# Side-chain substitutions in a minibinder against a Saccharomonospora anti-sigma factor antagonist

The site studied on the *Saccharomonospora* anti-sigma factor antagonist posed a problem of mixed chemistry. Its largely helical surface combined leucines and small alanine, serine and proline side chains with charged glutamates and arginines. A binder had to cover the nonpolar ground while accommodating both signs of charge. All structures and binding outcomes described here were estimated computationally, and none was measured.

Target sequence: MPELSHSDIPLHTQALDVRTQRRGQTVIVKVHGEIDLSTGGGLERELRQALAATQPPHPLVADLSEVSFIGSSGLAVLLEVSRIAEEKGTQLRVVSARRAVRRPVEAAGLQGALRLHPTLESALTDTV

Starting binder sequence: SERYLLMLYIFIAYFVEEALRQPDVPEEARRELRRIKAEAKRALAAGDLERMKELMRKLHRVYEKYGIEVEGFEQPFENFMAQ

Predicted starting complex, target first:
């Protein structure tokens, strides 16, 4: 039998590009790509790790300005992380001006539960 | 689970609103769509997953009955129904 290893799994698996940085005391998670059922778990892990590194009352910022699509699984992840952030004494702030992100939030009536900002600077200058 | 229930609600709410944006959807269909979203909101508040799944199926039937086509509906619907 020819030698096949787990490394032969197709490379077309889409990985969400997630990079974490700091600006001052604020942790920023920058996300690129599409957020769907296949990538939502990875997003959740990265956001939970970043929230653990966040020192209240400083916010966690999820910068989705380079996210072209977010499905209901992704929005559910953001809402869960938002709830956990509030329990921890801080907040999740989400950056996107894209209709692909804004319209599902508006359709579901979740504008009060998710703090959407059109720009990163808006998210960084918001006060508690 | 509560997360799965929320995922289904968001899906329903989004695709109801996208269908309502179609200019040629008849008023009868609009009334059904608005009712589905209202019932989904109540099902979410009640934690009623089985009702939410029924509303998913109802939304699909409304799309079929009135020939509503919104990009991105069919594949995620089938994935949710396989759950």
């Amino acid at each position: 039998m020819p030698e096949l290893s787990h490394s032969d799994i197709p490379l077309h698996t889409q990985a969400l590009d997630v990079r974490t940085q700091r600006r001052g005391q604020t942790v920023i998670v920058k996300v690129h790509g599409e957020i769907d059922l296949s990538t939502g778990g990875g997003l959740e892990r990265e956001l939970r790790q970043a929230l653990a590194a966040t020192q209240p009352p400083h916010p966690l910022v999820a910068d989705l300005s380079e996210v072209s699509f977010i499905g209901s699984s992704g929005l559910a992840v953001l809402l869960e992380v938002s709830r956990i952030a509030e329990e921890k004494g801080t907040q999740l702030r989400v950056v996107s001006a894209r209709r692909a992100v804004r319209r599902p939030v508006e359709a579901a009536g979740l504008q009060g539960a998710l703090r959407l900002h059109p720009t990163l600077e808006s998210a960084l200058t918001d006060t508690v | 689970s509560e997360r799965y229930l929320l995922m289904l609600y968001i899906f329903i709410a989004y695709f109801v609103e996208e269908a309502l944006r179609q200019p040629d959807v008849p008023e009868e269909a609009r009334r059904e769509l608005r009712r589905i979203k209202a019932e989904a909101k109540r099902a979410l508040a009640a934690g009623d997953l089985e009702r939410m799944k029924e509303l998913m199926r109802k939304l699909h039937r409304v799309y079929e009955k009135y020939g509503i086509e919104v990009e991105g509906f069919e594949q995620p619907f089938e994935n949710f129904m396989a759950q």

The 83-residue binder met the target mainly through its first helix. Each round applied substitutions to the baseline, the best design up to that point.

## Round 1: Arg3Tyr

Introduced into the binder, Arg3Tyr gave a lower predicted affinity, and the baseline was kept. Arg3, in the first helix, had formed salt bridges with the target's Glu44 and Glu80 and rested against Ala76. Tyrosine hydrogen-bonded to Glu44 and touched Ala76, Val77 and Glu80, but it carried no charge. The lost ion pairs probably outweighed both the added packing and the relief of repulsion from the target's Arg48.

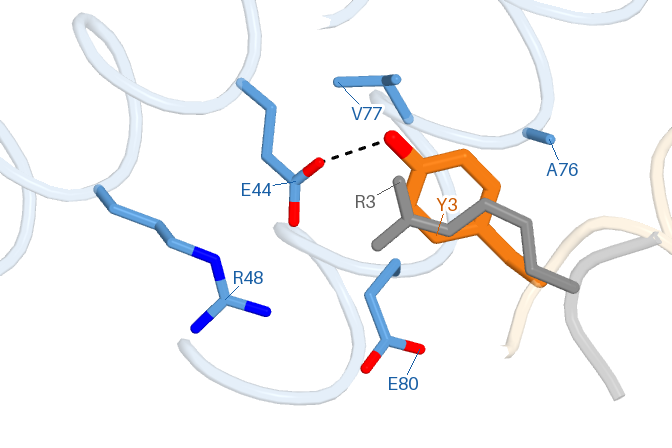
Arg3Tyr beside the target's Glu44, Arg48, Ala76, Val77 and Glu80, with the old side chain in gray, the new one in orange and target residues in blue. Dashes in these pictures mark polar contacts in a single prediction; the description keeps to bonds found in a majority of the models.

## Round 2: His60Lys

The next substitution, His60Lys, helped predicted binding and was adopted into the baseline. Neither residue at this third-helix position made lasting contact with the target, and binder Arg3 even lost its salt bridge to the target's Glu80. The contacts did not explain the gain.

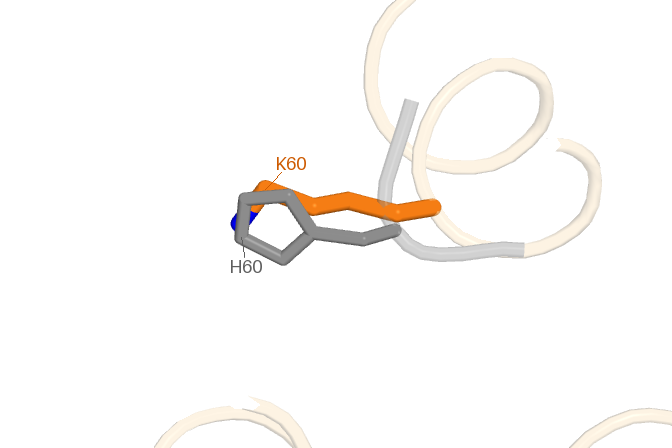
His60Lys, with no target residue near enough to be drawn.

## Round 3: Leu6Gly, Met7Thr, Tyr9Val and Glu18Tyr

With Leu6Gly, Met7Thr, Tyr9Val and Glu18Tyr together, interaction with the target was predicted to be strongly disfavoured, and the variant was dropped. It could not be placed reliably on the target. In the baseline, these first-helix residues had reached the target's Ala76 and Leu79 (from Leu6), Ser72 and Ser73 (Met7), Ala108 (Tyr9) and Arg103 (Glu18, by a salt bridge). This round alone could not apportion the loss among them.

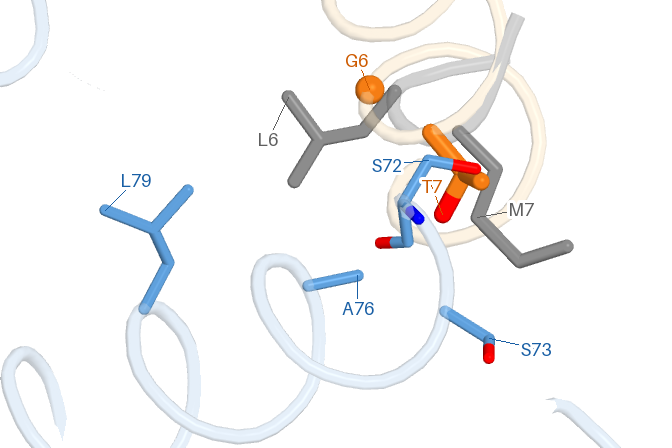
Met7Thr and Leu6Gly, laid onto the earlier design's pose, with the target's Ser72, Ser73, Ala76 and Leu79.

## Round 4: Tyr9Val

As a result of Tyr9Val alone, predicted affinity fell sharply, so tyrosine was retained. Tyr9 had lain against the target's Ala108 and hydrogen-bonded to its backbone, whereas valine made no persistent target contact. Short and without a hydrogen-bond donor, it presumably could do neither job. This substitution could have been enough to account for the previous round's loss.

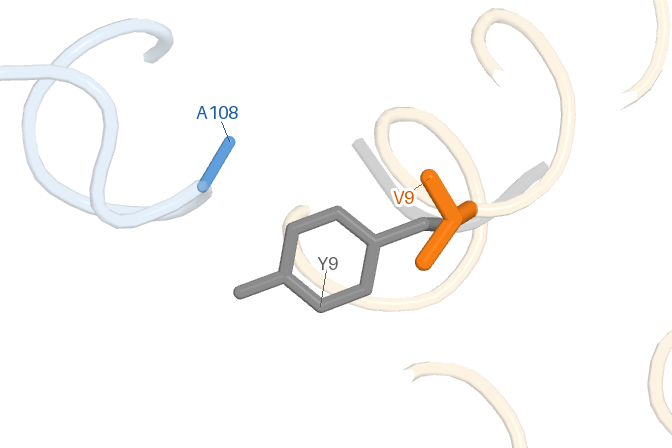
Tyr9Val with the target's Ala108.

## Round 5: Arg3Ala, Ile10Ala, Arg21Gln and Phe80His

Built from the baseline, the variant with Arg3Ala, Ile10Ala, Arg21Gln and Phe80His was predicted to be a much weaker binder and was set aside. Position 3 lost its salt bridge to the target's Glu44. Ile10, in the first helix, had nestled against the target's Ser72, Leu75 and Leu110, but alanine touched Pro104 instead as the binder shifted. Binder Gln21 only grazed the target's Arg103, while His80, in the fourth helix, settled against Ser72. Shortening two interface side chains was a plausible cause, though neither was isolated.

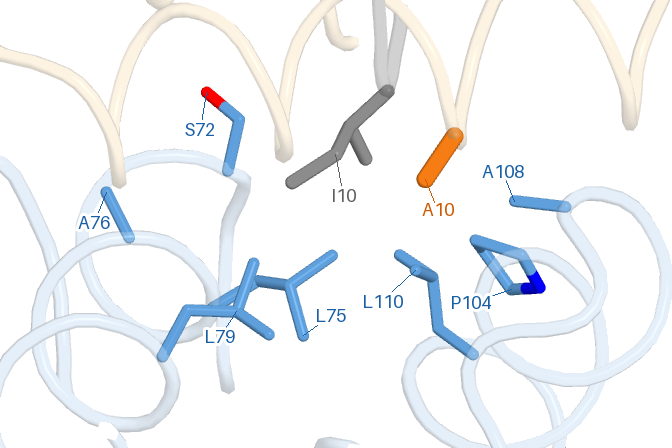
Ile10Ala among target residues including Ser72, Leu75, Pro104 and Leu110.

## Round 6: Met7Thr

Introduced alone, Met7Thr left predicted affinity about the same and was not carried forward. Like methionine, threonine touched the target's Ser72 and Ser73, and the binder's backbone hydrogen bond to Ser72 persisted. Because that bond came from the main chain, methionine's length appeared dispensable.

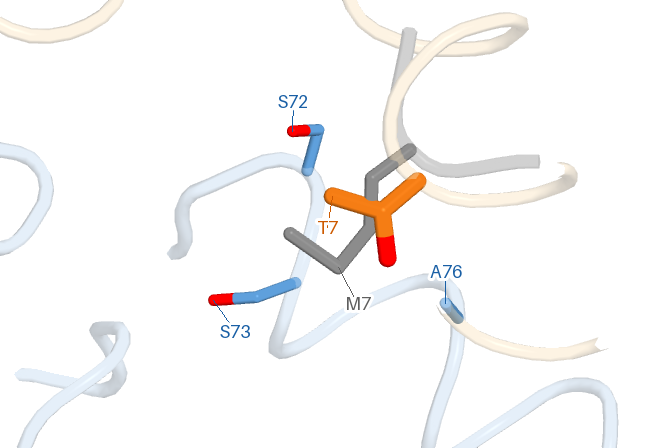
Met7Thr with the target's Ser72, Ser73 and Ala76.

## Round 7: Ile10Gln

Ile10Gln severely hurt predicted binding and was rejected. Isoleucine's contacts with the target's Ser72, Leu75 and Leu110 gave way to a complex with no dependable arrangement. An amide set between leucines would probably have shed water without finding enough hydrogen-bond partners in return.

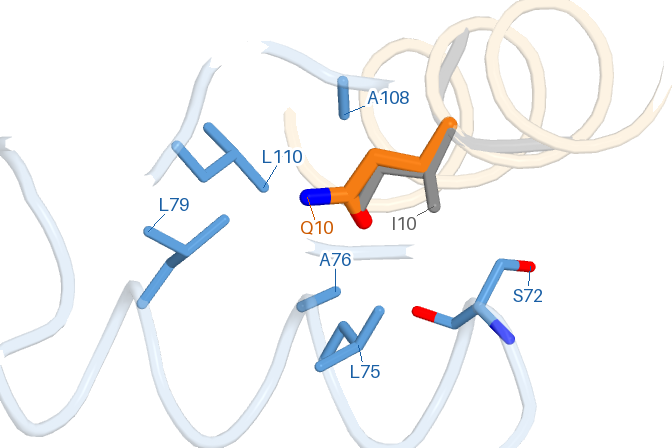
Ile10Gln, laid onto the earlier design's pose, near the target's Ser72, Leu75 and Leu110.

## Round 8: Glu17Asp

Under Glu17Asp, the modelled interaction was disfavoured, and glutamate stayed. Both residues at this first-helix position touched the target's Ala107, so the contacts offered no clear explanation. Aspartate's shorter reach or lower helix propensity may have contributed.

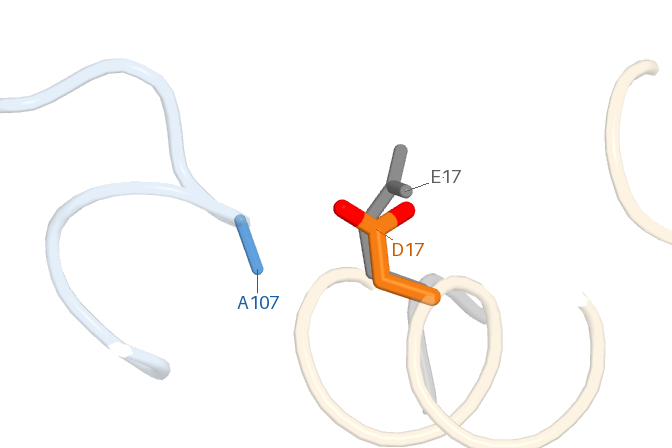
Glu17Asp with the target's Ala107.

## Round 9: Ala13Asn

As a result of Ala13Asn, predicted affinity dropped steeply, and the baseline stood. Ala13, in the first helix, had sat directly against the target's Ala108; with asparagine, no credible binding geometry emerged. The close approach of two alanines probably left little room for a larger, polar group.

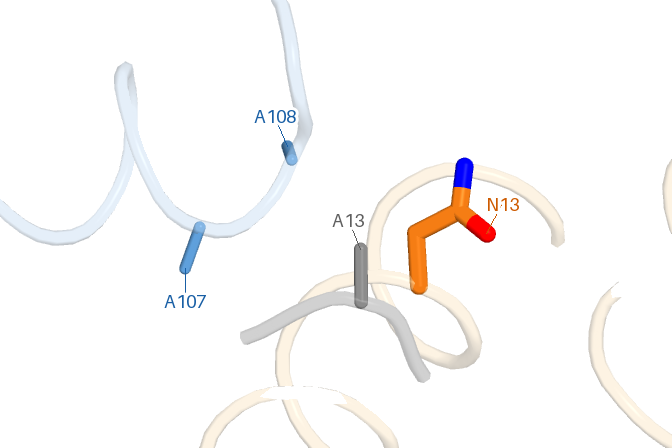
Ala13Asn with the target's Ala107 and Ala108.

## Round 10: Ile10Tyr

The Ile10Tyr variant was computed to bind more weakly than the baseline and was discarded. Tyrosine kept isoleucine's target contacts and added Ala76 and Ala108. However, binder Leu6 lost touch with the target's Ala76 and Leu79, and Tyr9 lost its hydrogen bond to Ala108. The ring seemed to gain contacts at its neighbours' expense, although it did less predicted harm than glutamine.

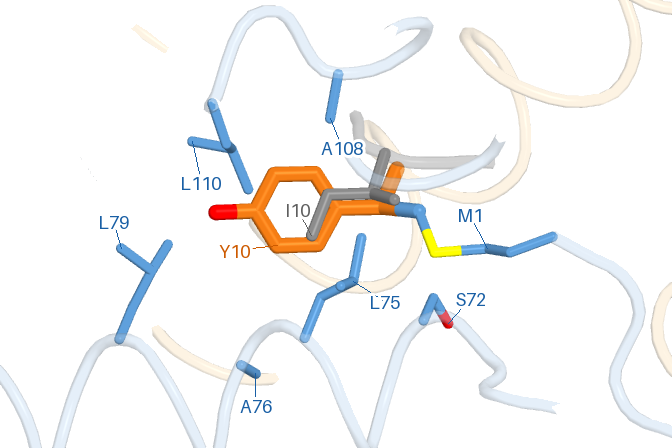
Ile10Tyr among the target's Ser72, Leu75, Ala76, Ala108 and Leu110.

## Round 11: Arg3Ile, Ile10Gly, Glu17Ala and Arg21Glu

Introduced together, Arg3Ile, Ile10Gly, Glu17Ala and Arg21Glu badly compromised predicted affinity, and none was kept. The bound arrangement became uncertain. The set removed the partner of the target's Glu44, the side chain facing Leu75 and Leu110, and much of the one facing Ala107. Any benefit from placing an acid at binder position 21, near the target's Arg103, could not be discerned.

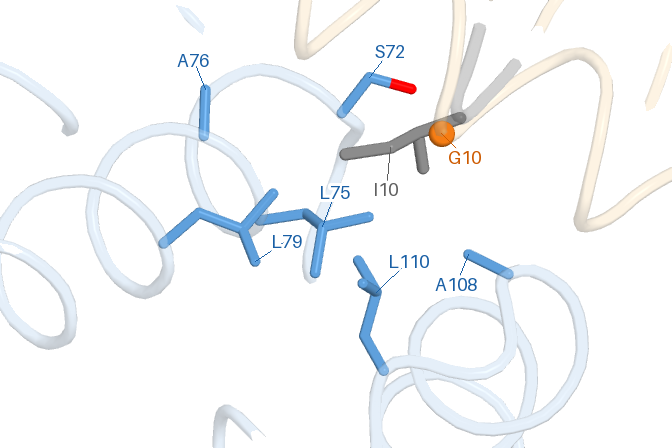
Ile10Gly near the target's Ser72, Leu75 and Leu110.

## Round 12: Arg3Ile, Ile10Val, Glu17Asn and Arg21Ile

The combination of Arg3Ile, Ile10Val, Glu17Asn and Arg21Ile greatly hurt predicted binding and was abandoned. Binder Ile3 touched the target's Ala76 and Val77 but could not pair with Glu44, and Val10 reached Ser72 and Leu75 but not Leu110. Asn17 gained a hydrogen bond to the target's Ala107 backbone, while Ile21 merely brushed Arg103. The hydrogen bonds from binder Met7 and Tyr9 also disappeared, suggesting a general loosening that could not be assigned to one substitution.

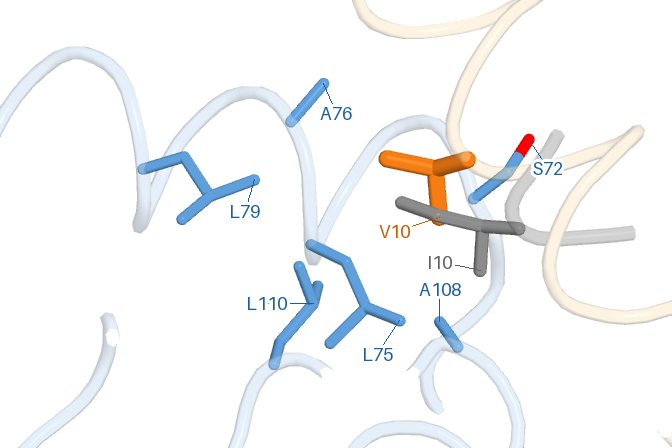
Ile10Val near the target's Ser72, Leu75 and Leu110.

## Round 13: Met7Ile

Under Met7Ile, the predicted interaction was essentially unaffected, and the baseline remained. Isoleucine preserved the backbone hydrogen bond and the contacts with the target's Ser72 and Ser73, and it added Ala76. Together with threonine, it suggested some latitude among uncharged side chains here.

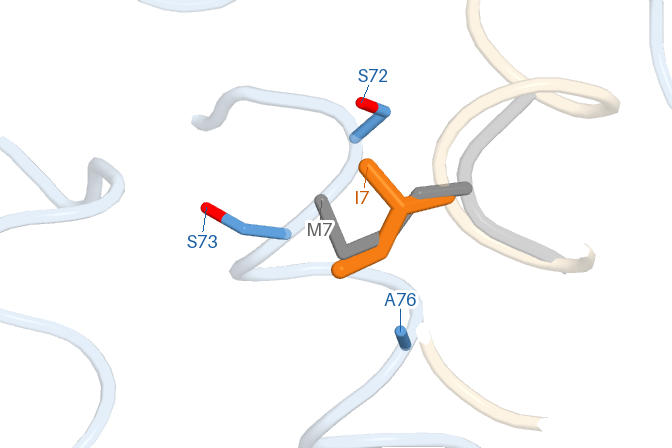
Met7Ile with the target's Ser72, Ser73 and Ala76.

## Round 14: Leu6His

As a result of Leu6His, predicted affinity decreased markedly, and leucine was kept. Leu6 had covered the target's Ala76 and Leu79, but the histidine variant found no well-defined position on the target. The compact, polar imidazole was probably a poor partner for this nonpolar patch.

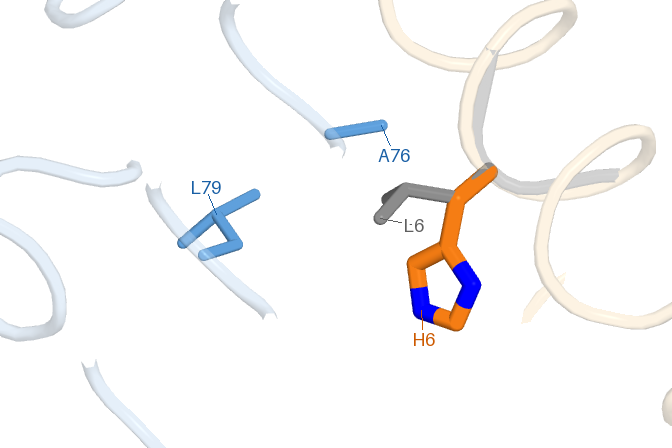
Leu6His, laid onto the earlier design's pose, with the target's Ala76 and Leu79.

## Round 15: Met7Lys

Made from the baseline, the Met7Lys variant was a far weaker predicted binder and went no further. Lysine touched the target's Ser72, Ser73 and Ala76, much as isoleucine had, but the backbone hydrogen bond to Ser72 was lost. A charge without an acidic partner may have unsettled this close approach.

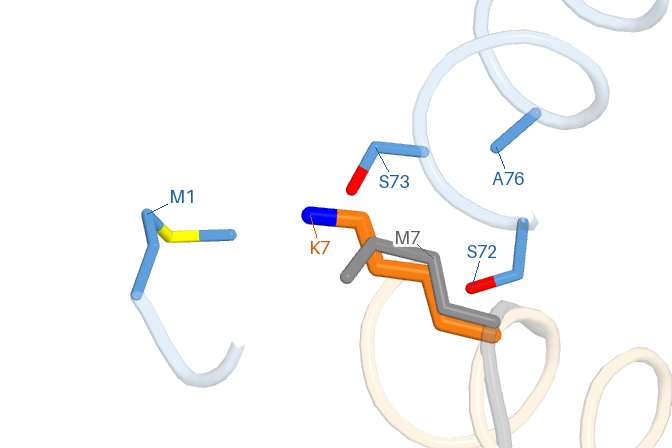
Met7Lys near the target's Ser72, Ser73 and Ala76.

## Round 16: Tyr9Trp

Introduced into the binder, Tyr9Trp improved predicted affinity and became part of the baseline. Tryptophan maintained both the contact with the target's Ala108 and the hydrogen bond to its backbone. Binder Met7 additionally reached the target's Ala76, and Ala13 reached Ala107. The indole probably supplied the reach and donor that valine lacked, with a broader surface than tyrosine.

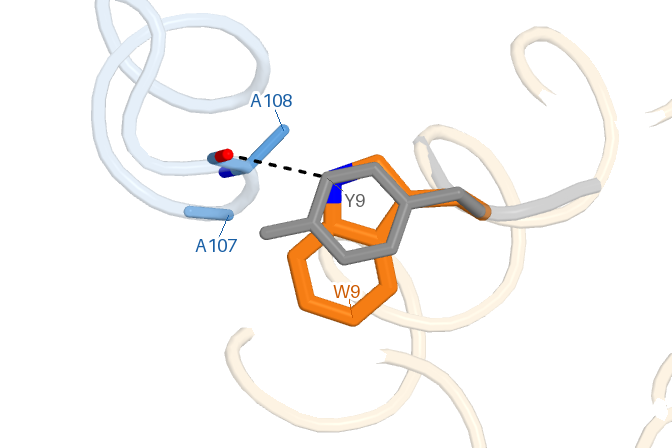
Tyr9Trp with the target's Ala107 and Ala108.

## Round 17: Leu6Tyr, Met7Ala, Gln22Ile and Arg51Lys

Together, Leu6Tyr, Met7Ala, Gln22Ile and Arg51Lys helped predicted binding, and all four entered the baseline. Tyr6 gave up the target's Ala76 but kept Leu79, and it lay along Arg83 and hydrogen-bonded to it. Ala7 retained the backbone bond to the target's Ser72 and the contact with Ser73. Binder positions 22, in a loop, and 51, in the third helix, stayed clear of the target.

New salt bridges also joined binder Glu2 to the target's Arg83 and binder Arg3 to Glu80. Tyrosine may have suited the site better than histidine by covering the leucine while reaching a polar partner, but no substitution could be credited individually.

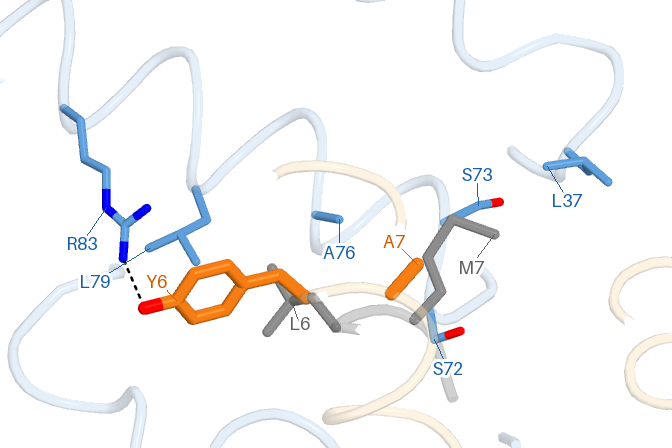
Met7Ala and Leu6Tyr near the target's Ser72, Ser73, Ala76, Leu79 and Arg83.

## Round 18: Asn79Glu

Under Asn79Glu, the predicted interaction was little changed, and the substitution was not adopted. Asparagine, in the binder's fourth helix, had only skimmed the target's loop residue Leu37. Glutamate made fuller contact, but a leucine offered its charge nothing to pair with, which may explain the lack of benefit.

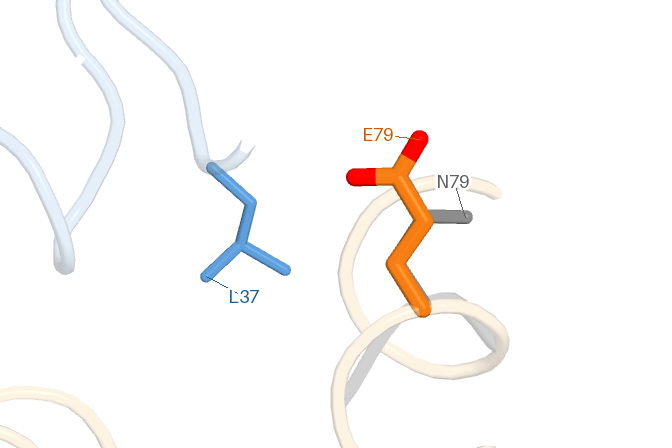
Asn79Glu with the target's Leu37.

## The resulting design

The best design was that of round 17, carrying Leu6Tyr, Met7Ala, Tyr9Trp, Gln22Ile, Arg51Lys and His60Lys. It was predicted to bind far better than the starting design, and its interface was modelled with confidence.

Final binder sequence: SERYLYALWIFIAYFVEEALRIPDVPEEARRELRRIKAEAKRALAAGDLEKMKELMRKLKRVYEKYGIEVEGFEQPFENFMAQ

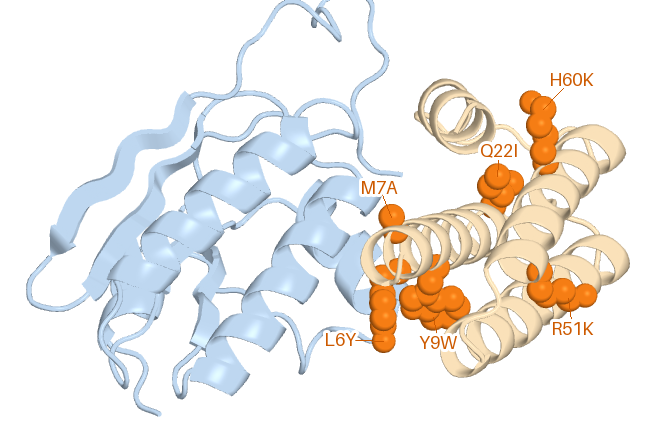
The whole final complex, with the target in pale blue, the binder in pale orange and the side chains that differ from the start as orange spheres.

## What the target wants from a binder

The predictions favoured a helix with a closely fitted nonpolar centre. At binder position 10, isoleucine suited the target's Leu75 and Leu110 better than polar glutamine or bulky tyrosine. Alanine at position 13 allowed close approach to the target's Ala107 and Ala108. Position 9 favoured a large aromatic donor, with tryptophan the best tried, directed at the Ala108 backbone. Position 6 needed to cover the target's Leu79, as leucine did and as tyrosine did while also reaching Arg83. Position 7 accepted several uncharged residues that preserved its backbone bond to the target's Ser72.

Around this centre, the models favoured arginine at binder position 3, facing the target's Glu44 and Glu80, and glutamate at position 17, against Ala107. The final model also paired binder Glu2 and Glu18 with the target's Arg83 and Arg103, set binder Tyr14 against Arg103 and Pro104, and bonded binder Lys37 to the Ala107 backbone, although none of these was tested singly. The predictions argued most strongly against histidine at binder position 6, lysine at 7, valine at 9, glutamine at 10 and asparagine at 13, and more moderately against tyrosine at 3 or 10 and aspartate at 17.